# Side-chain swaps in a minibinder against a PTS EIIA domain

The starting design was a helical minibinder of 65 residues, modelled against a PTS EIIA type-2 domain-containing protein from Sphingomonadales.

Target sequence: MLTNLTELTSESVFFDPKIESKDAALLFISECAAREYGLDSTIIADALIERERLGPTGFGGGTAIPHCRSDKITRPCGIFLSLAKAIDYDAVDDLPVDLIFCLISPADDGGAHLRALAEISRMFRNDNNLARLRGAANKDALYAMLNVAEEKDVA

Starting design: RRRRVIRELRRAVEEVRRRAGSEQEILNGLYELWDYFIFGTINPGPESELFEEIVDILESVADAV

This is the structural model for those sequences.
Amino acid sequence: MLTNLTELTSESVFFDPKIESKDAALLFISECAAREYGLDSTIIADALIERERLGPTGFGGGTAIPHCRSDKITRPCGIFLSLAKAIDYDAVDDLPVDLIFCLISPADDGGAHLRALAEISRMFRNDNNLARLRGAANKDALYAMLNVAEEKDVA
Amino acid sequence: RRRRVIRELRRAVEEVRRRAGSEQEILNGLYELWDYFIFGTINPGPESELFEEIVDILESVADAV
């Protein structure tokens, strides 16, 4: 589904983490960013929350793309959540959100940020991609689907 | 309507370039336009051609900075 523009690890993809609100999702993501990408969880949480205050990042169709930038990374990094129970996210279409892809991009490369956002948005606009992600049975399935360019013979 | 949205976007990009005092200010302005046109009140909806055109324009301007 994604090219190598955005880094994902098996530990930054989550199957049904117990998250019941948008604020809980953003805090969970910030802690993952600290663990997996060596980022400051408080800085990332504040940046994500501040971005949501300017306008919700609910993209539509039950998807959201919370995003921010960091001067501590050299390429875009991702964190993915699949929720068995969709949460209220104030998305533009008023649907609750069950698929969340957080993008953290290098602060000194606005082009990389926009290209990564475009790629994630294109992934979420494809109904076949959403059906596959929602049909995944576990984290390993989610990770394999998202990283098509890394492992072809798994799919 | 697609042409009206694209005309508005291109005008907004020109305003960002004229008012910005640095490359970083240009990039920040383009990011805000992304949010306004994709996530905000304009929101192109499910029309893939309008979405792709908005994204292509913004990517092209950001790459030129």

The binder met the target mainly through its second and third helices. On helix 2, Leu27 lay against target Gly110, Tyr31 against target His67 and His113, and Trp34 against target Leu114, Leu117 and Ala118. Further along, binder Asp35 formed a salt bridge with target Arg51, while binder Ile38 and Phe39 met target Phe59. Helix 3 contributed Phe51, Val55 and several acidic side chains, facing a target helix that carried Arg115, Arg122 and Arg125.

All structures and binding outcomes here were computed predictions, untested by experiment. Each design was compared with the baseline, meaning the highest-ranked design up to that point.

## The middle of the helical interface

The first design carried V55T, on helix 3, and ranked far higher than the start. Threonine is about the size of valine but replaces a methyl group with a hydroxyl, and both rested against target Ala118. Elsewhere, binder Leu27 gained target Gly111 and binder Pro46 reached target Phe59 and Gly60, while binder Trp34 left Ala118. The unchanged local contact did not explain the gain, though a small shift in seating may have contributed. Thr55 was carried forward.

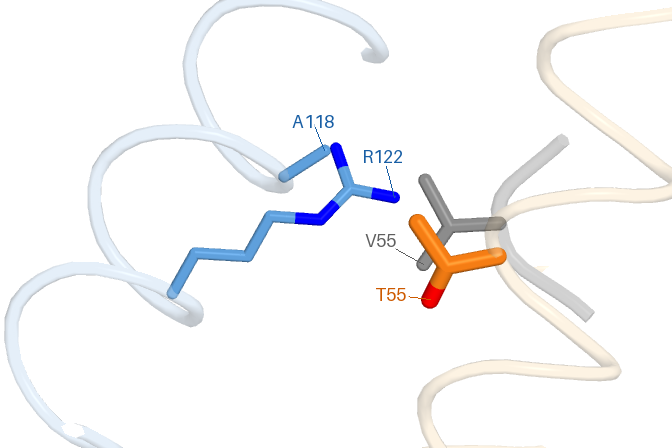
The V55T swap beside target Ala118 and Arg122, with the old side chain in gray, the new one in orange and target residues in blue. Throughout, dashed lines are the polar contacts of just the one model drawn; a bond that most other predictions lack is treated as absent in the text.

On helix 2, W34Y was predicted to weaken binding. In the baseline, tryptophan covered target Leu114, Leu117 and Ser121; tyrosine kept the leucines and exchanged Ser121 for Ala118. Binder Glu52 also lost its salt bridge to target Arg125. The smaller ring probably covered the hydrophobic leucine patch less fully, and Trp34 stayed.

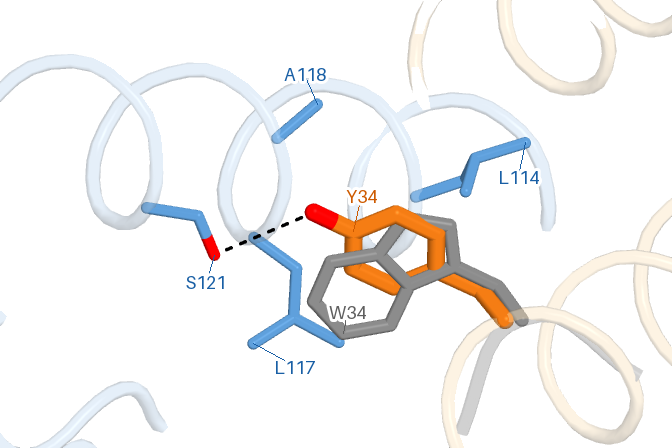
The W34Y swap with target Leu114, Leu117, Ala118 and Ser121.

One helical turn earlier, Y31D ranked lower than the baseline. Tyrosine had lain against target His67, His113 and Leu117. Aspartate instead formed a salt bridge with target Arg69, touched His113 and Leu114, and hydrogen-bonded to the Leu114 backbone. Binder Ile38 and Pro46, however, lost contact with target Phe59. The new polar bonds may not have repaid the cost of stripping water from a charged group, and the swap was dropped.

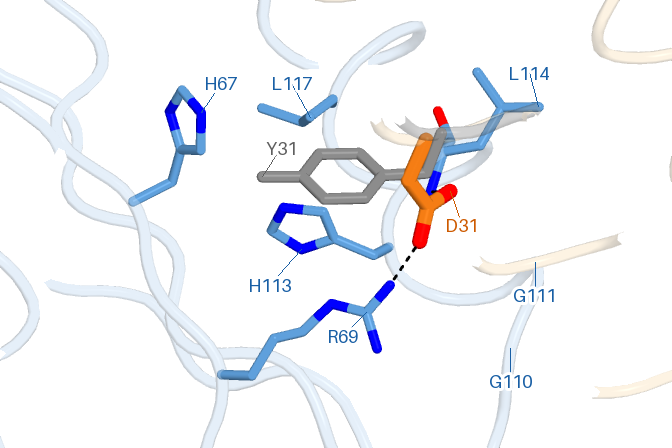
The Y31D swap among target His67, Arg69, His113, Leu114 and Leu117.

The design with W34I ranked far lower. Isoleucine still reached target Leu114 and Leu117 but lost Ser121, and neighbouring binder Tyr31 came away from target His67 and Leu117. Position 34 thus favored tryptophan, then tyrosine, then isoleucine, which suggested that a broad aromatic surface mattered beyond hydrophobicity alone. The baseline kept its tryptophan.

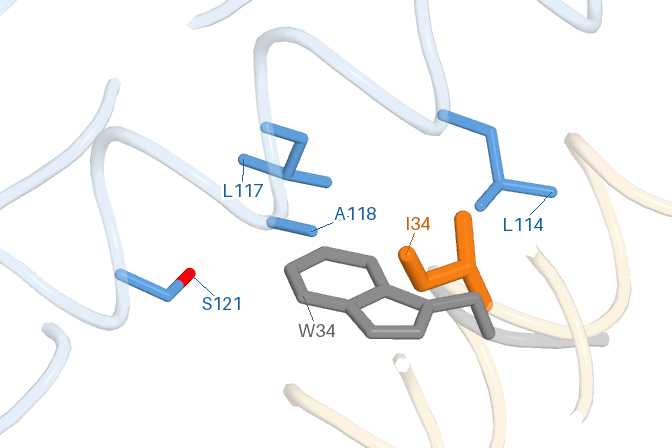
The W34I swap facing target Leu114, Leu117, Ala118 and Ser121.

Back at position 31, Y31A was predicted to strengthen binding greatly. Alanine gave up the ring's contacts with target His67 and Leu117 and sat against target Gly110, His113 and Leu114, while binder Asp35 gained close contact with His67. A likely reading was that this spot suited a small, nonpolar group, which avoided both the bulk of tyrosine and the charge of aspartate. Ala31 joined Thr55 in the baseline.

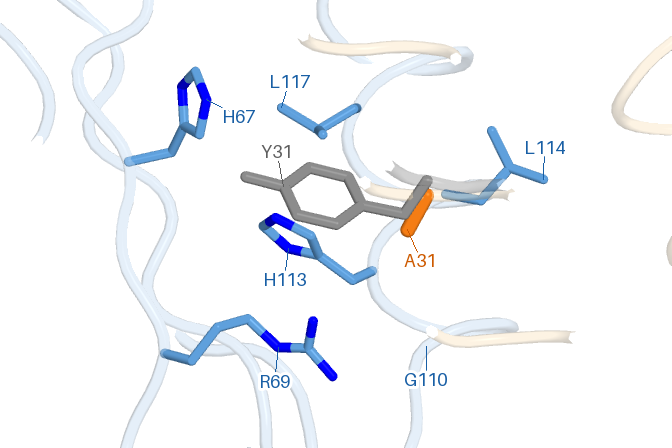
The Y31A swap among target His67, Gly110, His113, Leu114 and Leu117.

## Around target Leu114 and the nearby arginines

The next design combined G40T and E59L, and it ranked higher. Position 40, on helix 2, had no lasting contact with the target as either glycine or threonine. On helix 3, Glu59 had formed a salt bridge with target Arg122, whereas leucine settled against target Leu114, Arg115 and Ala118. Binder Pro44 also gained target Phe59, and binder Thr55 gained target Arg122. Wider hydrophobic coverage was a plausible cause, but neither swap was tested alone, so neither could be given the credit. Both entered the baseline.

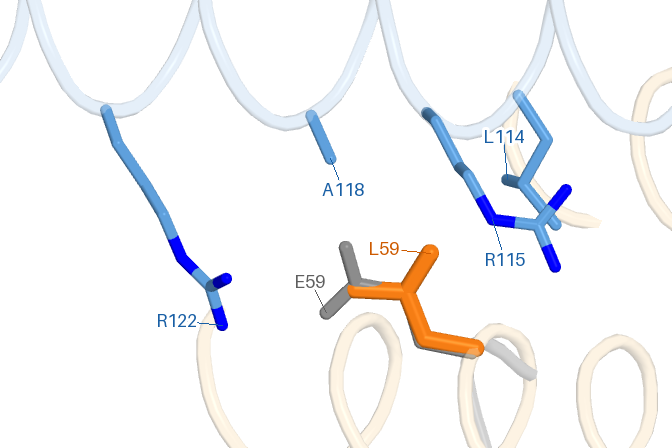
The E59L swap with target Leu114, Arg115, Ala118 and Arg122.

With L30I, predicted binding was essentially unchanged. Leucine and isoleucine at this helix 2 position each only grazed target Leu114, although binder Ala31 lost its own contact with that residue. The site appeared to tolerate a different branching pattern when size and hydrophobicity were conserved. Leu30 was retained.

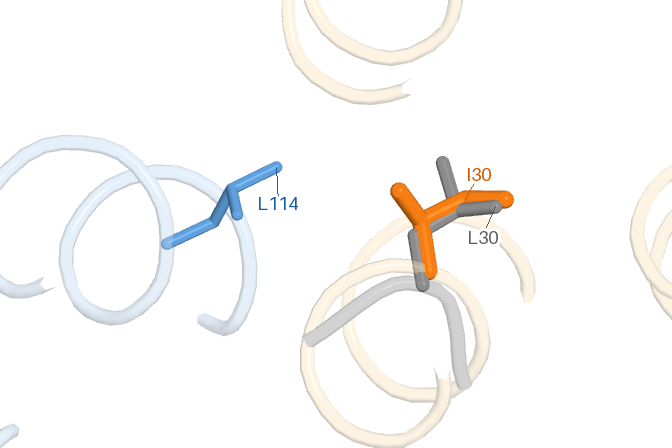
The L30I swap beside target Leu114.

On helix 3, D56T ranked about level with the baseline. The aspartate's salt bridge to target Arg122 became a hydrogen bond from threonine. Binder Thr55 lost its contact with Arg122, and binder Glu52 its salt bridge to target Arg125, with no evident net cost. A neutral polar partner therefore seemed adequate here, but the baseline kept Asp56.

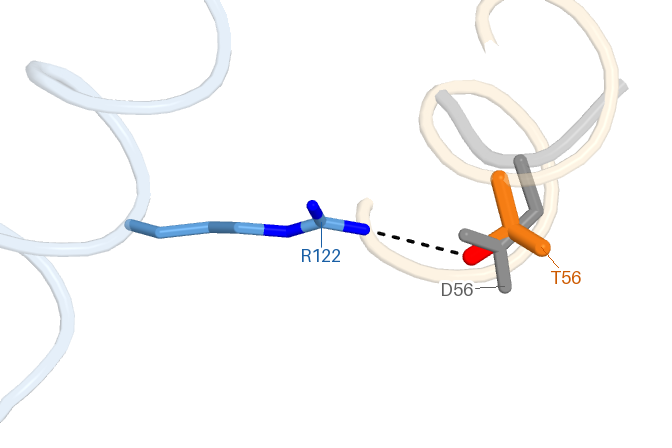
The D56T swap beside target Arg122.

Near the end of the same helix, A62Y was predicted to weaken binding sharply. Alanine had only brushed target Leu114 and Arg115, while tyrosine made fuller contact with target Gly111 and Arg115. The contacts alone did not account for the drop; the ring may have been too large to fit comfortably. Ala62 stayed.

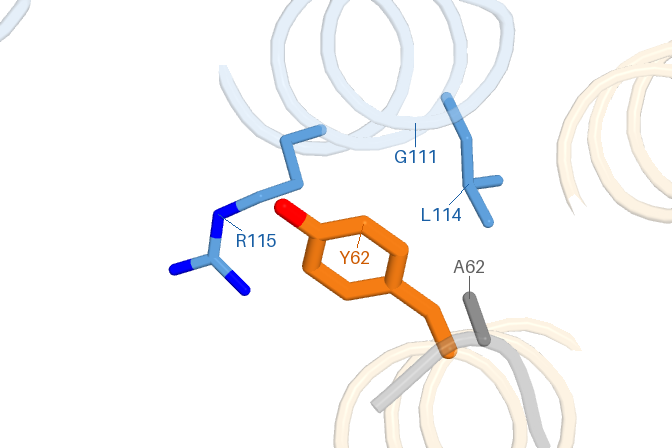
The A62Y swap with target Gly111, Leu114 and Arg115.

## The target's Phe59 loop and the edges of the site

A design pairing L27T with F39T, both on helix 2, ranked lower. Thr27 preserved the leucine's contacts with target Gly110 and Gly111. Phe39 had nestled against target Thr57, Phe59 and His67, whereas Thr39 hydrogen-bonded to target Arg51 and touched target Leu54 and Gly55. Contacts shifted between the swaps too, with binder Ala31 losing target Gly110 and Leu114. Loss of aromatic packing may have contributed, although the two effects could not be separated. Neither swap was kept.

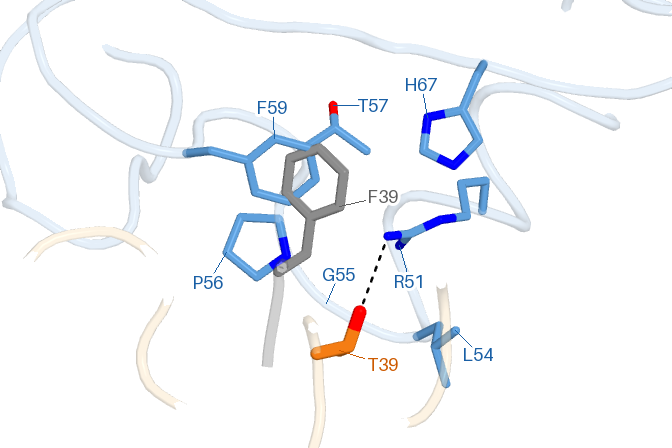
The F39T swap among target Arg51, Leu54, Gly55, Thr57, Phe59 and His67.

Close to the binder's C-terminus, D63Q made no appreciable difference to the ranking. Aspartate had formed a salt bridge with target Arg115, and glutamine found no regular partner. Ion pairs at the edge of an interface often contribute little because water competes for both charges, which may have been the case here. Asp63 remained.

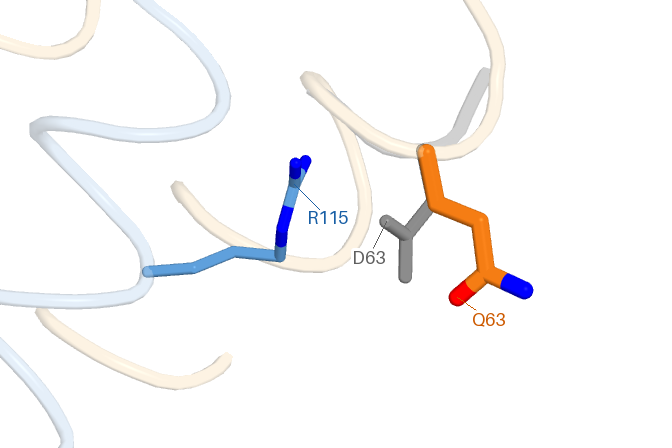
The D63Q swap beside target Arg115.

On helix 2, L30R ranked far below the baseline. Arginine, like leucine, made only marginal contact with target Leu114. The changes lay elsewhere: binder Thr55 lost target Arg122, binder Asp63 lost target Arg115, and the backbone of binder Ser48 gained a hydrogen bond to target Arg125. Since isoleucine had been tolerated, the long, charged side chain may have disturbed the binder's own hydrophobic packing. The swap was discarded.

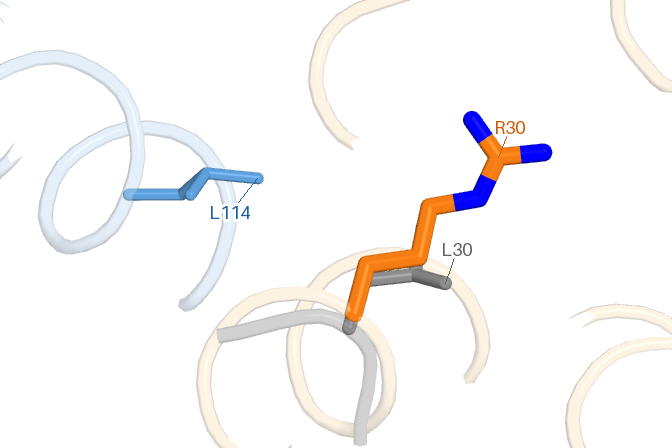
The L30R swap next to target Leu114.

Together, L27I and S48D were predicted to weaken binding greatly. Ile27 held target Gly110 but lost Gly111. On helix 3, Ser48 had scarcely reached target Arg125, and Asp48 hydrogen-bonded to it through the binder's backbone, without forming a salt bridge. Binder Gln24, Pro44 and Thr55 lost their respective contacts with target Asp108, Phe59 and Arg122. Such scattered losses suggested a change in seating, which either swap could have caused. The baseline stood.

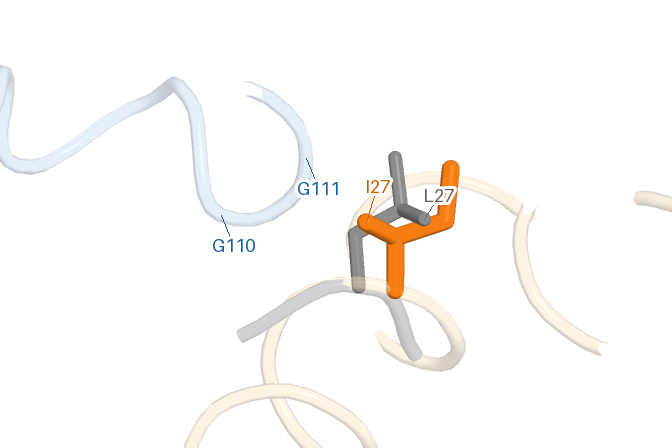
The L27I swap with target Gly110 and Gly111.

The D63E design ranked about the same as the baseline. Glutamate kept the negative charge on a longer side chain, yet did not maintain the salt bridge to target Arg115. As with glutamine, losing that pair cost little, supporting the inference that it was dispensable. The swap was not carried forward.

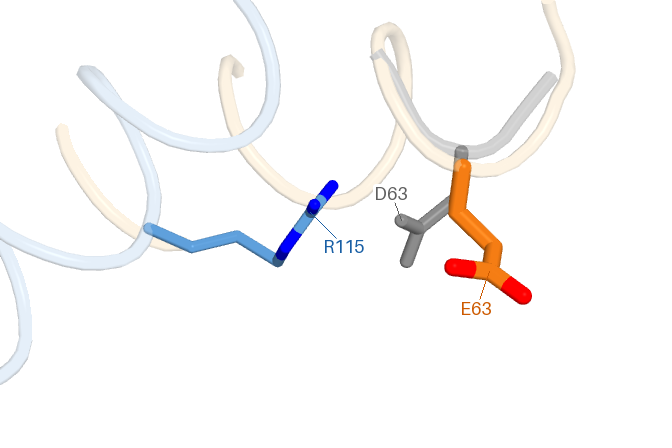
The D63E swap next to target Arg115.

Combining L27A with F51W gave a design that ranked far lower. Ala27 touched target Gly110 but no longer Gly111. On helix 3, Phe51 had fitted among target Phe59, Ser121, Arg122 and Arg125, and tryptophan retained only Phe59 and Arg125. Binder Thr55 and Asp56 also lost their hold on Arg122. The larger ring may have displaced helix 3, or alanine may have left the glycines poorly covered; this design could not distinguish the two. Both swaps were set aside.

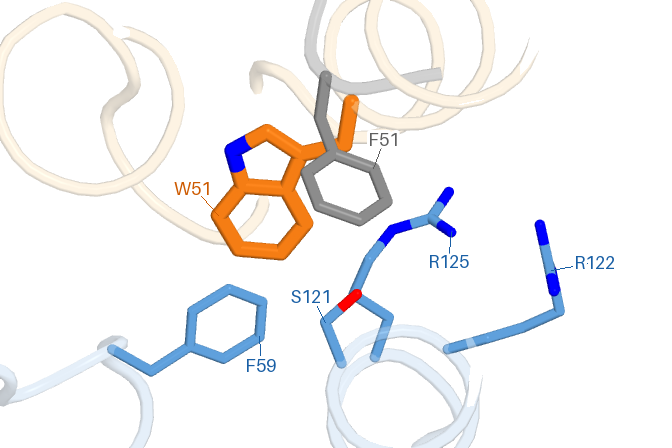
The F51W swap among target Phe59, Ser121, Arg122 and Arg125.

The pair I42L and D56W was predicted to weaken binding. In the binder's loop, Ile42 had lightly touched target Val92, and leucine made no persistent contact. Trp56 gave up the aspartate's salt bridge to target Arg122 without finding another partner, and binder Thr55 lost Arg122 as well. Unlike the tolerated threonine at position 56, tryptophan kept no polar link to that arginine, which may have mattered, although the loop swap could also have been responsible. Neither was adopted.

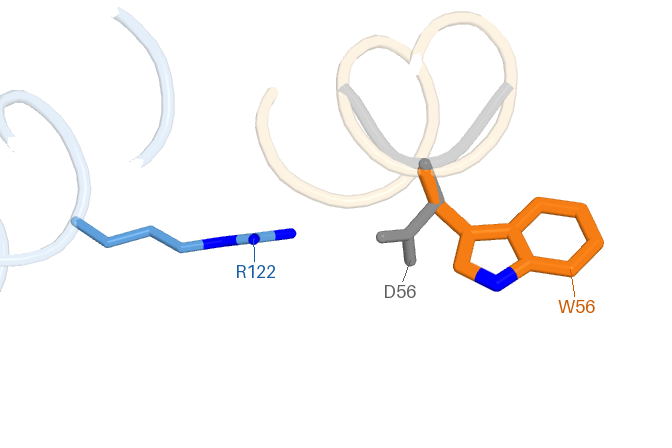
The D56W swap next to target Arg122.

## The interface as a whole

The best design overall carried Y31A, G40T, V55T and E59L. It ranked far higher than the start, and its interface was predicted with confidence.

Final design: RRRRVIRELRRAVEEVRRRAGSEQEILNGLAELWDYFIFTTINPGPESELFEEITDILLSVADAV

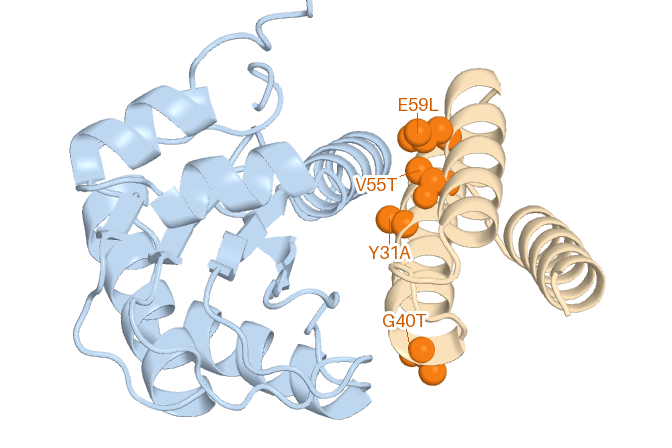
The final complex, with the target in pale blue, the binder in pale orange and the side chains changed by Y31A, G40T, V55T and E59L as orange spheres.

Against this target, the predictions favored side chains closely matched in size to the helix running from target Gly110 to Arg125. On binder helix 2, that meant a small, nonpolar alanine at 31 and a broad tryptophan at 34, over target Leu114 and Leu117. On helix 3, threonine was preferred to valine at 55. Binder Leu27 over the target glycines, Leu59 beside target Leu114, and Phe39 and Phe51 around target Phe59 also belonged to the favored arrangement, though their support came only from paired swaps.

Polar contacts surrounded this centre. Binder Asn28 met target Arg69, binder Asp35 met target Arg51 and His67, and binder Glu52 met target Arg122 and Arg125, but none of these positions was varied. Binder position 56 accepted aspartate or threonine, and position 63 did not need its salt bridge. The predictions disfavored a smaller side chain at 34, aspartate or tyrosine at 31, arginine at the hydrophobic position 30, and a bulky ring at 62.